# Fitting a minibinder to a greasy patch with a charged rim

How do you cover a hydrophobic patch when charged side chains crowd its edges? That is the problem posed by our target, a plasmid stabilization protein from unclassified Chloroflexota. Its site combines leucine, isoleucine and alanine with a strand and loops bearing arginine and glutamate.

The target sequence, possibly one domain of the protein: MSGGRYRVELAPAAQRQLRKLPPGVAAGLRGPILALALEPRPPGATKLETSDFWRIRIGDIRVIYAIDDADAIVIVLRVARRSESTYRRVP

The starting binder, 86 residues long: QPPDEIAEIVENLAHGARQFGLTANDPEALREILRAARDALARRRGITDGKLPLYLEIRGRVREVTFQSEDEFVDVLLPALEKELQ

Predicted starting complex, target first:
Amino acid sequence: MSGGRYRVELAPAAQRQLRKLPPGVAAGLRGPILALALEPRPPGATKLETSDFWRIRIGDIRVIYAIDDADAIVIVLRVARRSESTYRRVP
Amino acid sequence: QPPDEIAEIVENLAHGARQFGLTANDPEALREILRAARDALARRRGITDGKLPLYLEIRGRVREVTFQSEDEFVDVLLPALEKELQ
Repeated sequence: MSGGRYRVELAPAAQRQLRKLPPGVAAGLRGPILALALEPRPPGATKLETSDFWRIRIGDIRVIYAIDDADAIVIVLRVARRSESTYRRVP
Repeated sequence: QPPDEIAEIVENLAHGARQFGLTANDPEALREILRAARDALARRRGITDGKLPLYLEIRGRVREVTFQSEDEFVDVLLPALEKELQ
């Protein structure tokens, strides 16, 4: 498979959540999110406990996404400020 | 022949950049995206010397082009990314 050649899609919920963030915060997310097109499993990415979903953290923001390796698509599902519980790493 | 990796990277990043509402009029944001993409790709390939080889099609032939630095990668790809966003 051609590594590093994924298409990044923002799901409607993620788009709405990005629009609710302060513009400076949302601007800081573009690079790390779009870099998933080149490496969907970067250092610091955590596969969530009982799902096929992944999480990265960018400062105070967590990004939840799915990886479809067969179609080479990354789907960003949620973009939200963390809560106290979401800072805990899932093994 | 191997695929035109540079064209694919530019196309995928343009697709993502549009979803953030970026255009060719946002060159500093596009540079930041290109730096992040370059770093991710270099890391994925285990490159530690800053030299990134990529395939590029020129006149129907695909050849390997090695970018010697992050700045070179960004400066070369930015015009192509801007064109895709126009």

Every structure and binding change here is a computational prediction, not a laboratory observation. Each mutant carries script-chosen replacements in the template, meaning the best design so far.

## 1. Gln19Glu

Binder Gln19, on helix 1, hydrogen-bonds to the target backbone at Val8 and Leu10. The predicted interaction between the target and the Gln19Glu variant suffers, so the template stays.

Glu19 keeps only the bond to target Leu10, and binder His15 loses its hydrogen bond to target Glu9. A likely reason is that an amide can both donate and accept hydrogen bonds, whereas a carboxylate only accepts.

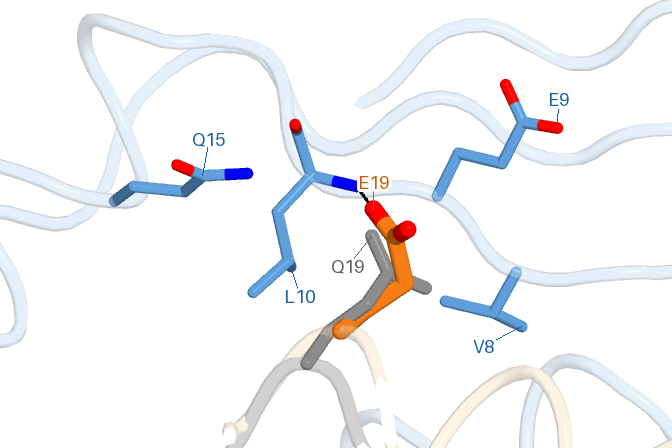
Gln19Glu, with the old side chain gray, the new one orange, and target Val8, Glu9, Leu10 and Gln15 blue. In every panel, a dashed line is a polar contact in that particular model; a bond that most other predictions lack is treated as absent in the text.

## 2. Ile6Val + Pro27Ser + Ala36Ser

Of these binder residues, only Ala36 makes steady contact, resting on target Gly31. With all three replacements included, the binder is expected to outbind the template, and it takes over that role.

Ser36 still sits on target Gly31. Binder Arg44 trades its salt bridge with target Glu39 for a hydrogen bond to the backbone of target Leu38. These contacts don't clearly explain the gain.

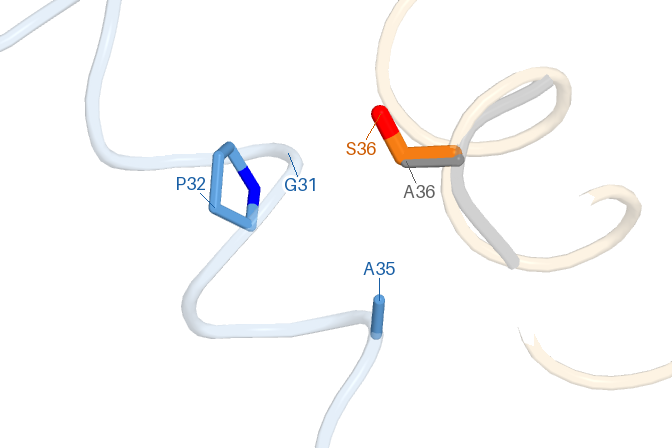
Ala36Ser beside target Gly31, Pro32 and Ala35.

## 3. Ala40Val + Arg43Val + Arg45Lys

On helix 2, binder Ala40 grazes target Ala35, Leu38 and Glu39, while binder Arg43 brushes target Pro43 and binder Arg45 lies near target Arg5. With these replacements, the predicted affinity falls sharply.

The valines meet target Ala35 and Pro43, and Lys45 has no steady partner. Contacts with target Val8, Leu38 and Glu39 disappear elsewhere. Branched valines may suit this helix poorly, though no replacement is isolated.

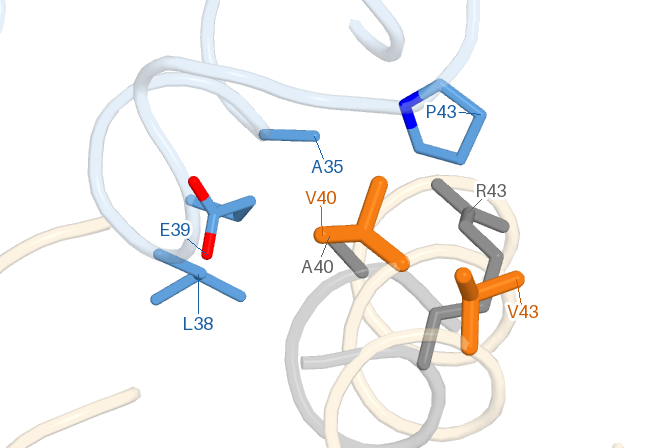
Ala40Val and Arg43Val with target Ala35, Leu38, Glu39 and Pro43.

## 4. Leu13Tyr + His15Trp + Phe20Trp

Binder Leu13 touches target Leu34, and binder His15 lies against target Arg7 and Glu9. Binder Phe20 nestles among target Leu10, Leu18, Arg30, Ile33 and Leu34. All told, this variant is predicted to bind far more weakly.

No reliable binding arrangement emerges, so its contacts are unknown. Three larger aromatic side chains may simply not fit.

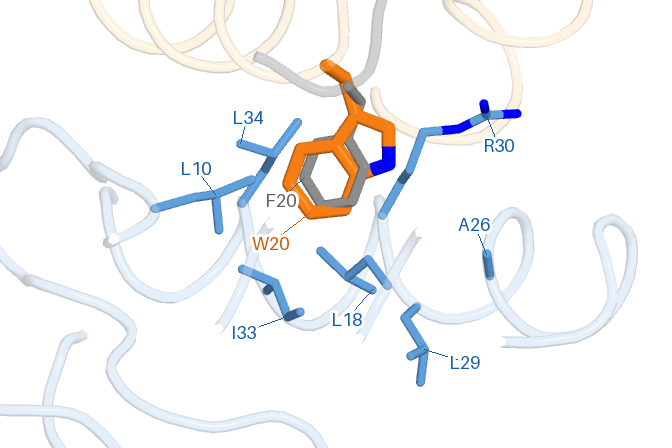
Phe20Trp among target Leu10, Leu18, Arg30, Ile33 and Leu34.

## 5. Asn12Val

Let's talk about Asn12Val, where the binder's asparagine only skims target Arg5, Tyr6 and Arg7. It greatly helps predicted binding, and this mutant becomes the template.

Val12 presses against target Tyr6 and Ala37, and binder Arg43 gains a salt bridge with target Glu39, although some other contacts lapse. A compact nonpolar group probably fills this spot without the cost of stripping water from an amide.

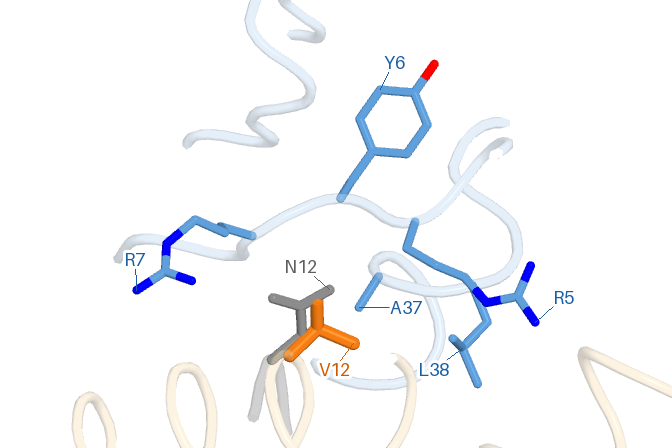
Asn12Val with target Arg5, Tyr6, Arg7, Ala37 and Leu38.

## 6. Gly16Ile + Ser36Pro + Ala40Gly

Binder Gly16 lightly touches target Val8 and Leu34. Binder Ser36 rests on target Gly31, and binder Ala40 grazes target Ala35, Leu38 and Glu39. The replacements leave a much weaker predicted binder.

Ile16 reaches target Val8, Leu10, Ile33 and Leu34, but binder Val12 loses target Tyr6. Proline and glycine both tend to destabilize helices, which may outweigh the added packing.

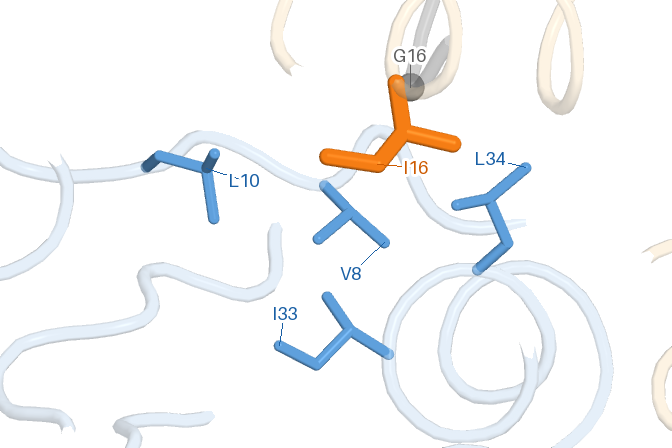
Gly16Ile facing target Val8, Leu10, Ile33 and Leu34.

## 7. Glu8Asp + Leu22Tyr + Arg43Ala

Binder Glu8 skims target Arg5, and Leu22, in a binder loop, leans on target Arg30. Binder Arg43 engages target Glu39 and Pro43. The modelled interaction with this variant suffers badly.

Tyr22 adds a hydrogen bond to target Arg30, while Ala43 makes no steady contact. The lost salt bridge could contribute, but this mutant cannot separate the three effects.

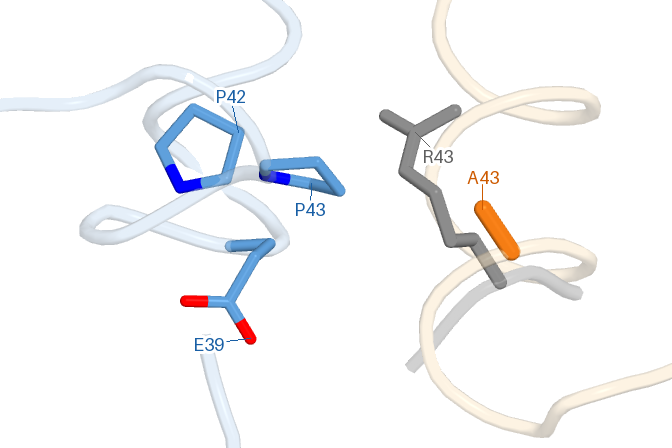
Arg43Ala near target Glu39, Pro42 and Pro43.

## 8. Leu22Tyr

Here only binder Leu22, resting against target Arg30, is replaced. As long as Leu22Tyr is included, the binder is expected to underperform the template by a wide margin.

Yet Tyr22 hydrogen-bonds to that arginine, and binder Ala29 and Glu32 gain contacts with it too. The contacts don't explain the loss, but tyrosine alone is enough to cause it.

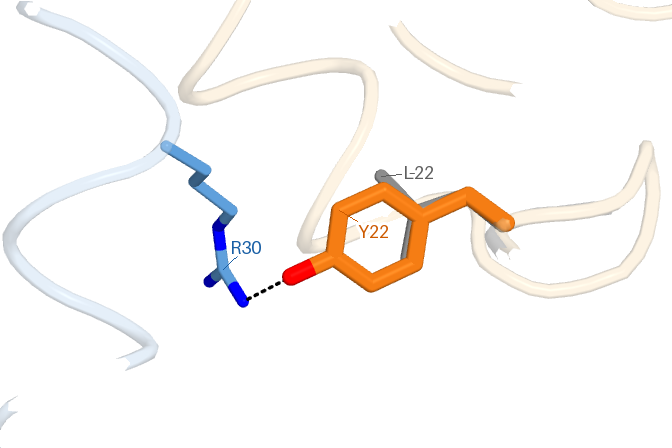
Leu22Tyr beside target Arg30.

## 9. Val12Gln

Binder Val12 sits against target Tyr6 and Ala37. With Val12Gln, the computed affinity falls steeply.

Gln12 gives up both partners and lies against target Arg5 instead. Both amides tried here fare far worse than valine, suggesting that the position needs nonpolar packing.

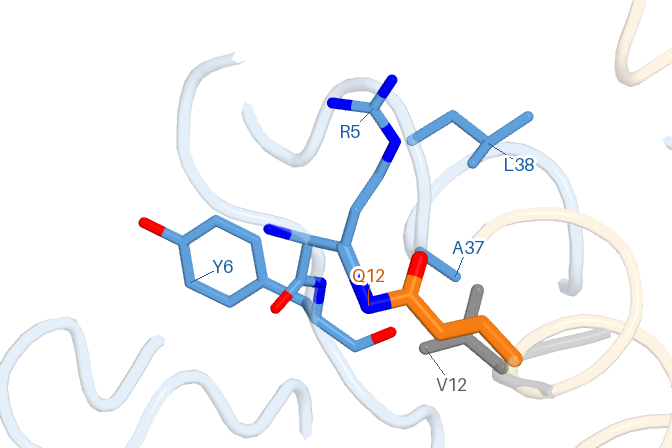
Val12Gln with target Arg5, Tyr6, Ala37 and Leu38.

## 10. Ala37Asn

The binder's own Ala37 just reaches target Leu38. All told, the Ala37Asn variant is predicted to bind much more weakly.

Asn37 contacts target Ala35 and Leu38. Binder Arg43 loses target Glu39 and Pro43, and binder Arg44 takes over the salt bridge. The larger side chain may be nudging helix 2 out of place.

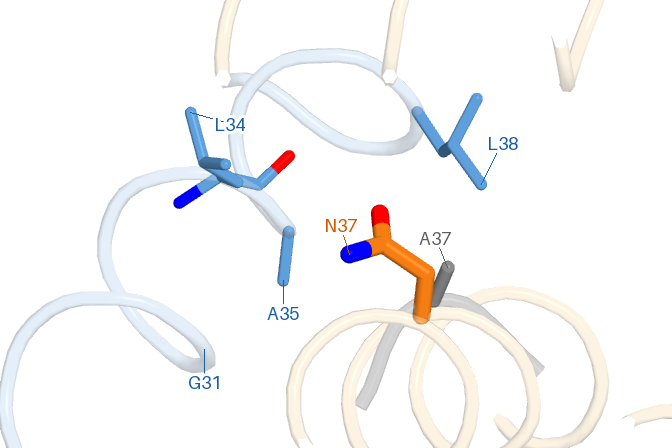
Ala37Asn facing target Gly31, Leu34, Ala35 and Leu38.

## 11. Arg44Ala + Arg45Asn + Pro79Glu

Let's talk about two arginines and a proline. Binder Arg44 hydrogen-bonds to the target backbone at Gly4 and Leu38, binder Arg45 lies near target Arg5, and binder Pro79 has no steady contact. Replacing them helps predicted binding, giving a new template.

Ala44 only brushes target Leu38 and Glu39, and neither other newcomer holds a contact. Less repulsion from target Arg5 could outweigh the lost hydrogen bonds, though the credit belongs to the set.

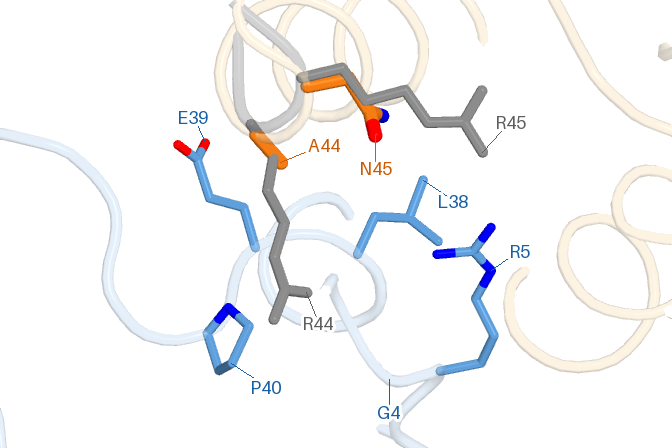
Arg44Ala and Arg45Asn near target Gly4, Arg5, Leu38 and Glu39.

## 12. His15Lys + Ala40Arg + Ala44Asn

Binder His15 lies across target Arg7 and Glu9, hydrogen-bonding to the latter. Binder Ala40 touches target Glu39, which binder Ala44 grazes. These replacements leave a far weaker binder in the prediction.

Lys15 loses the hydrogen bond and puts positive charge beside target Arg7, a plausible penalty. Binder Arg40 bonds to the target backbone at Ala35 and Glu39, but binder Arg43 loses its salt bridge.

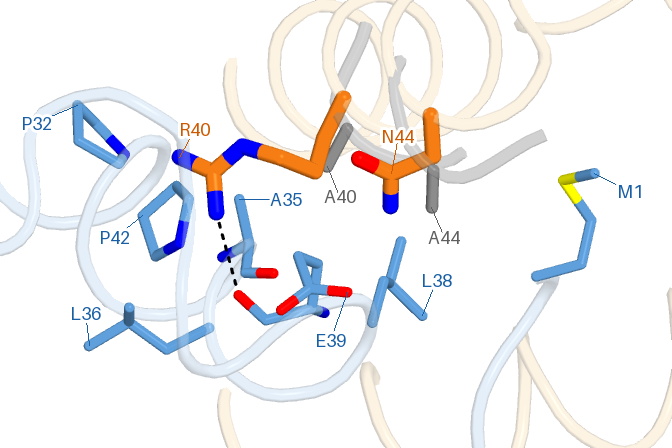
Ala40Arg and Ala44Asn with target Ala35, Leu38, Glu39 and Pro42.

## 13. His15Arg + Ala29Phe + Ala40Thr

Binder His15 bonds to target Glu9, binder Ala29 skims target Arg30, and binder Ala40 touches target Glu39. The predicted interaction with this variant suffers heavily.

Phe29 makes only glancing contact, and Thr40 shifts to target Ala35. Like lysine, Arg15 forfeits the hydrogen bond and approaches target Arg7. Repulsion is again plausible, although both mutants also alter position 40.

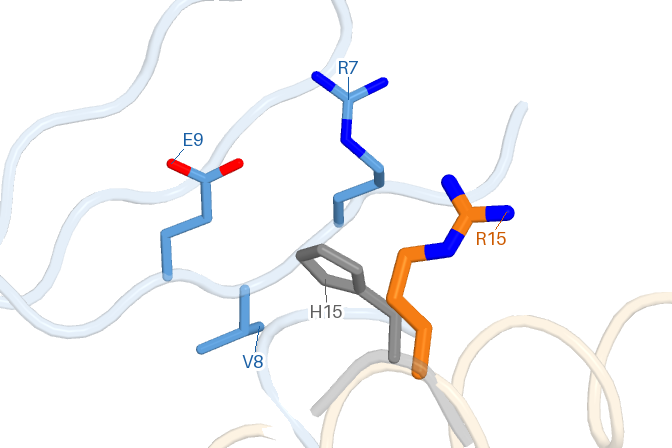
His15Arg beside target Arg7, Val8 and Glu9.

## 14. Ile9Met + Ala17Thr + Ala37Val

Binder Ile9 spans target Arg5 and Leu38, while binder Ala17 and Ala37 graze target Leu34 and Leu38, respectively. With these replacements included, the binder is expected to underperform the template.

Met9 and Val37 both contact target Leu38, and Thr17 stays marginal. Target Arg5 loses its packing with position 9 and its salt bridge with binder Glu5, which may account for the decline.

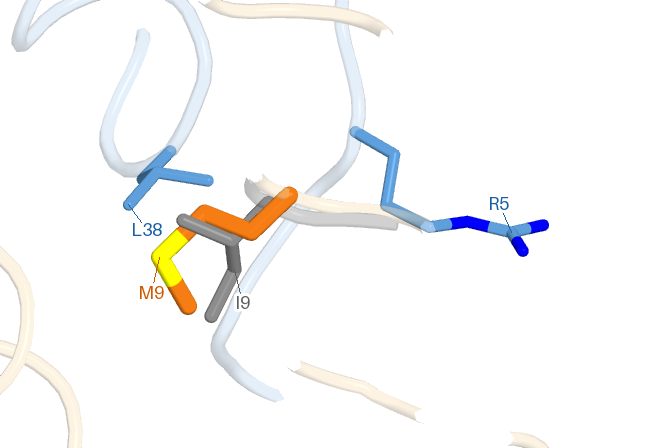
Ile9Met with target Arg5 and Leu38.

## 15. Ile9Val + Ala29Tyr + Leu41Ile

Binder Ile9 and Leu41 both rest on target Leu38, the former also reaching target Arg5. Binder Ala29 skims target Arg30. With this trio, the modelled affinity falls a long way.

Ile41 keeps its contact and Tyr29 adds little, but Val9 scarcely reaches either partner, and binder Arg43 loses its salt bridge. Valine may be too short, though its effect isn't isolated.

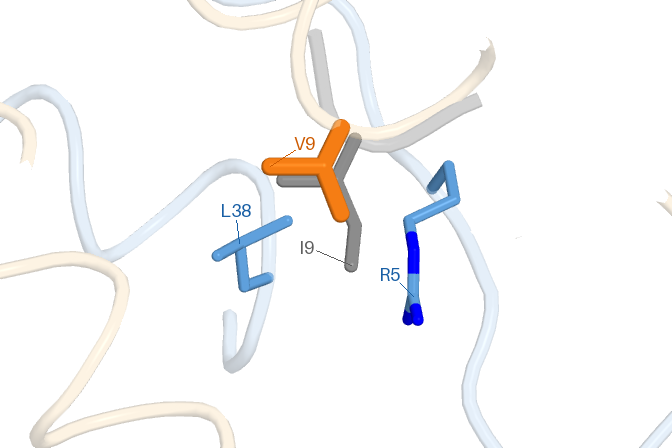
Ile9Val with target Arg5 and Leu38.

## 16. Glu8Ser + Leu13Lys + Ser36Trp

Binder Glu8 and Leu13 lightly touch target Arg5 and Leu34, respectively, and binder Ser36 sits on target Gly31. All told, this variant is computed to bind far more weakly.

Its placement on the target is too uncertain to read contacts from. A charge beside the hydrophobic patch, or a bulky ring against the target helix, could be responsible.

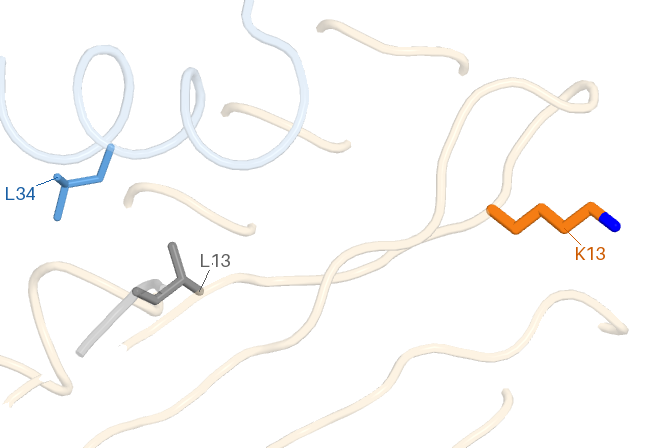
Leu13Lys near target Leu34, with the variant laid onto the template's pose.

## What this target wants

The best design is mutant 11, carrying Ile6Val + Asn12Val + Pro27Ser + Ala36Ser + Arg44Ala + Arg45Asn + Pro79Glu. It is predicted to bind far better than the start, with a confidently modelled interface.

Its sequence: QPPDEVAEIVEVLAHGARQFGLTANDSEALREILRSARDALARANGITDGKLPLYLEIRGRVREVTFQSEDEFVDVLLEALEKELQ

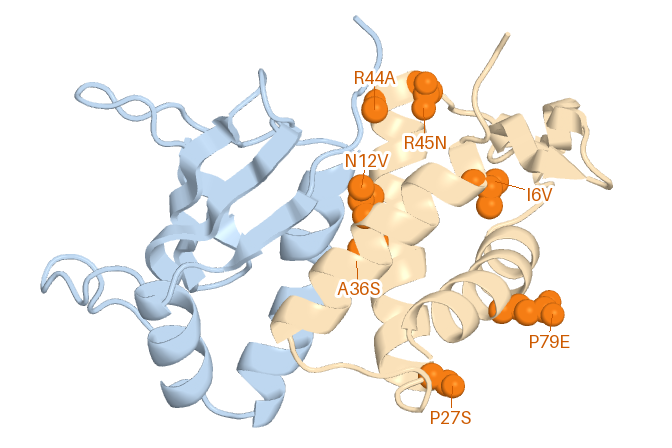
The final complex, with the target pale blue, the binder pale orange and side chains that differ from the start as orange spheres.

The predictions favor a closely fitted nonpolar center. The clearest case is binder position 12, where valine meets target Arg5, Tyr6 and Ala37. Binder Phe20 fills the hydrophobic cluster around target Leu10 and Leu34, binder Ile9 and Leu41 cover target Leu38, and binder Leu22 and Ile33 lean on target Arg30.

At the rim, they favor matched polar partners: binder Gln19 for the strand's backbone, binder His15 for target Glu9, binder Glu5 for target Arg5, and binder Arg43 for target Glu39. Binder positions 36, 37 and 40 appear to suit small residues, namely serine, alanine and alanine, though only position 37 is tested alone.

Single replacements argue against amides at binder positions 12 and 37, glutamate at 19 and tyrosine at 22. More tentatively, the combined mutants warn against positive charge near target Arg5 or Arg7, helix breakers in helix 2, and oversized rings in the center. Extra contacts alone are a poor guide, since several mutants gain them and still lose predicted affinity.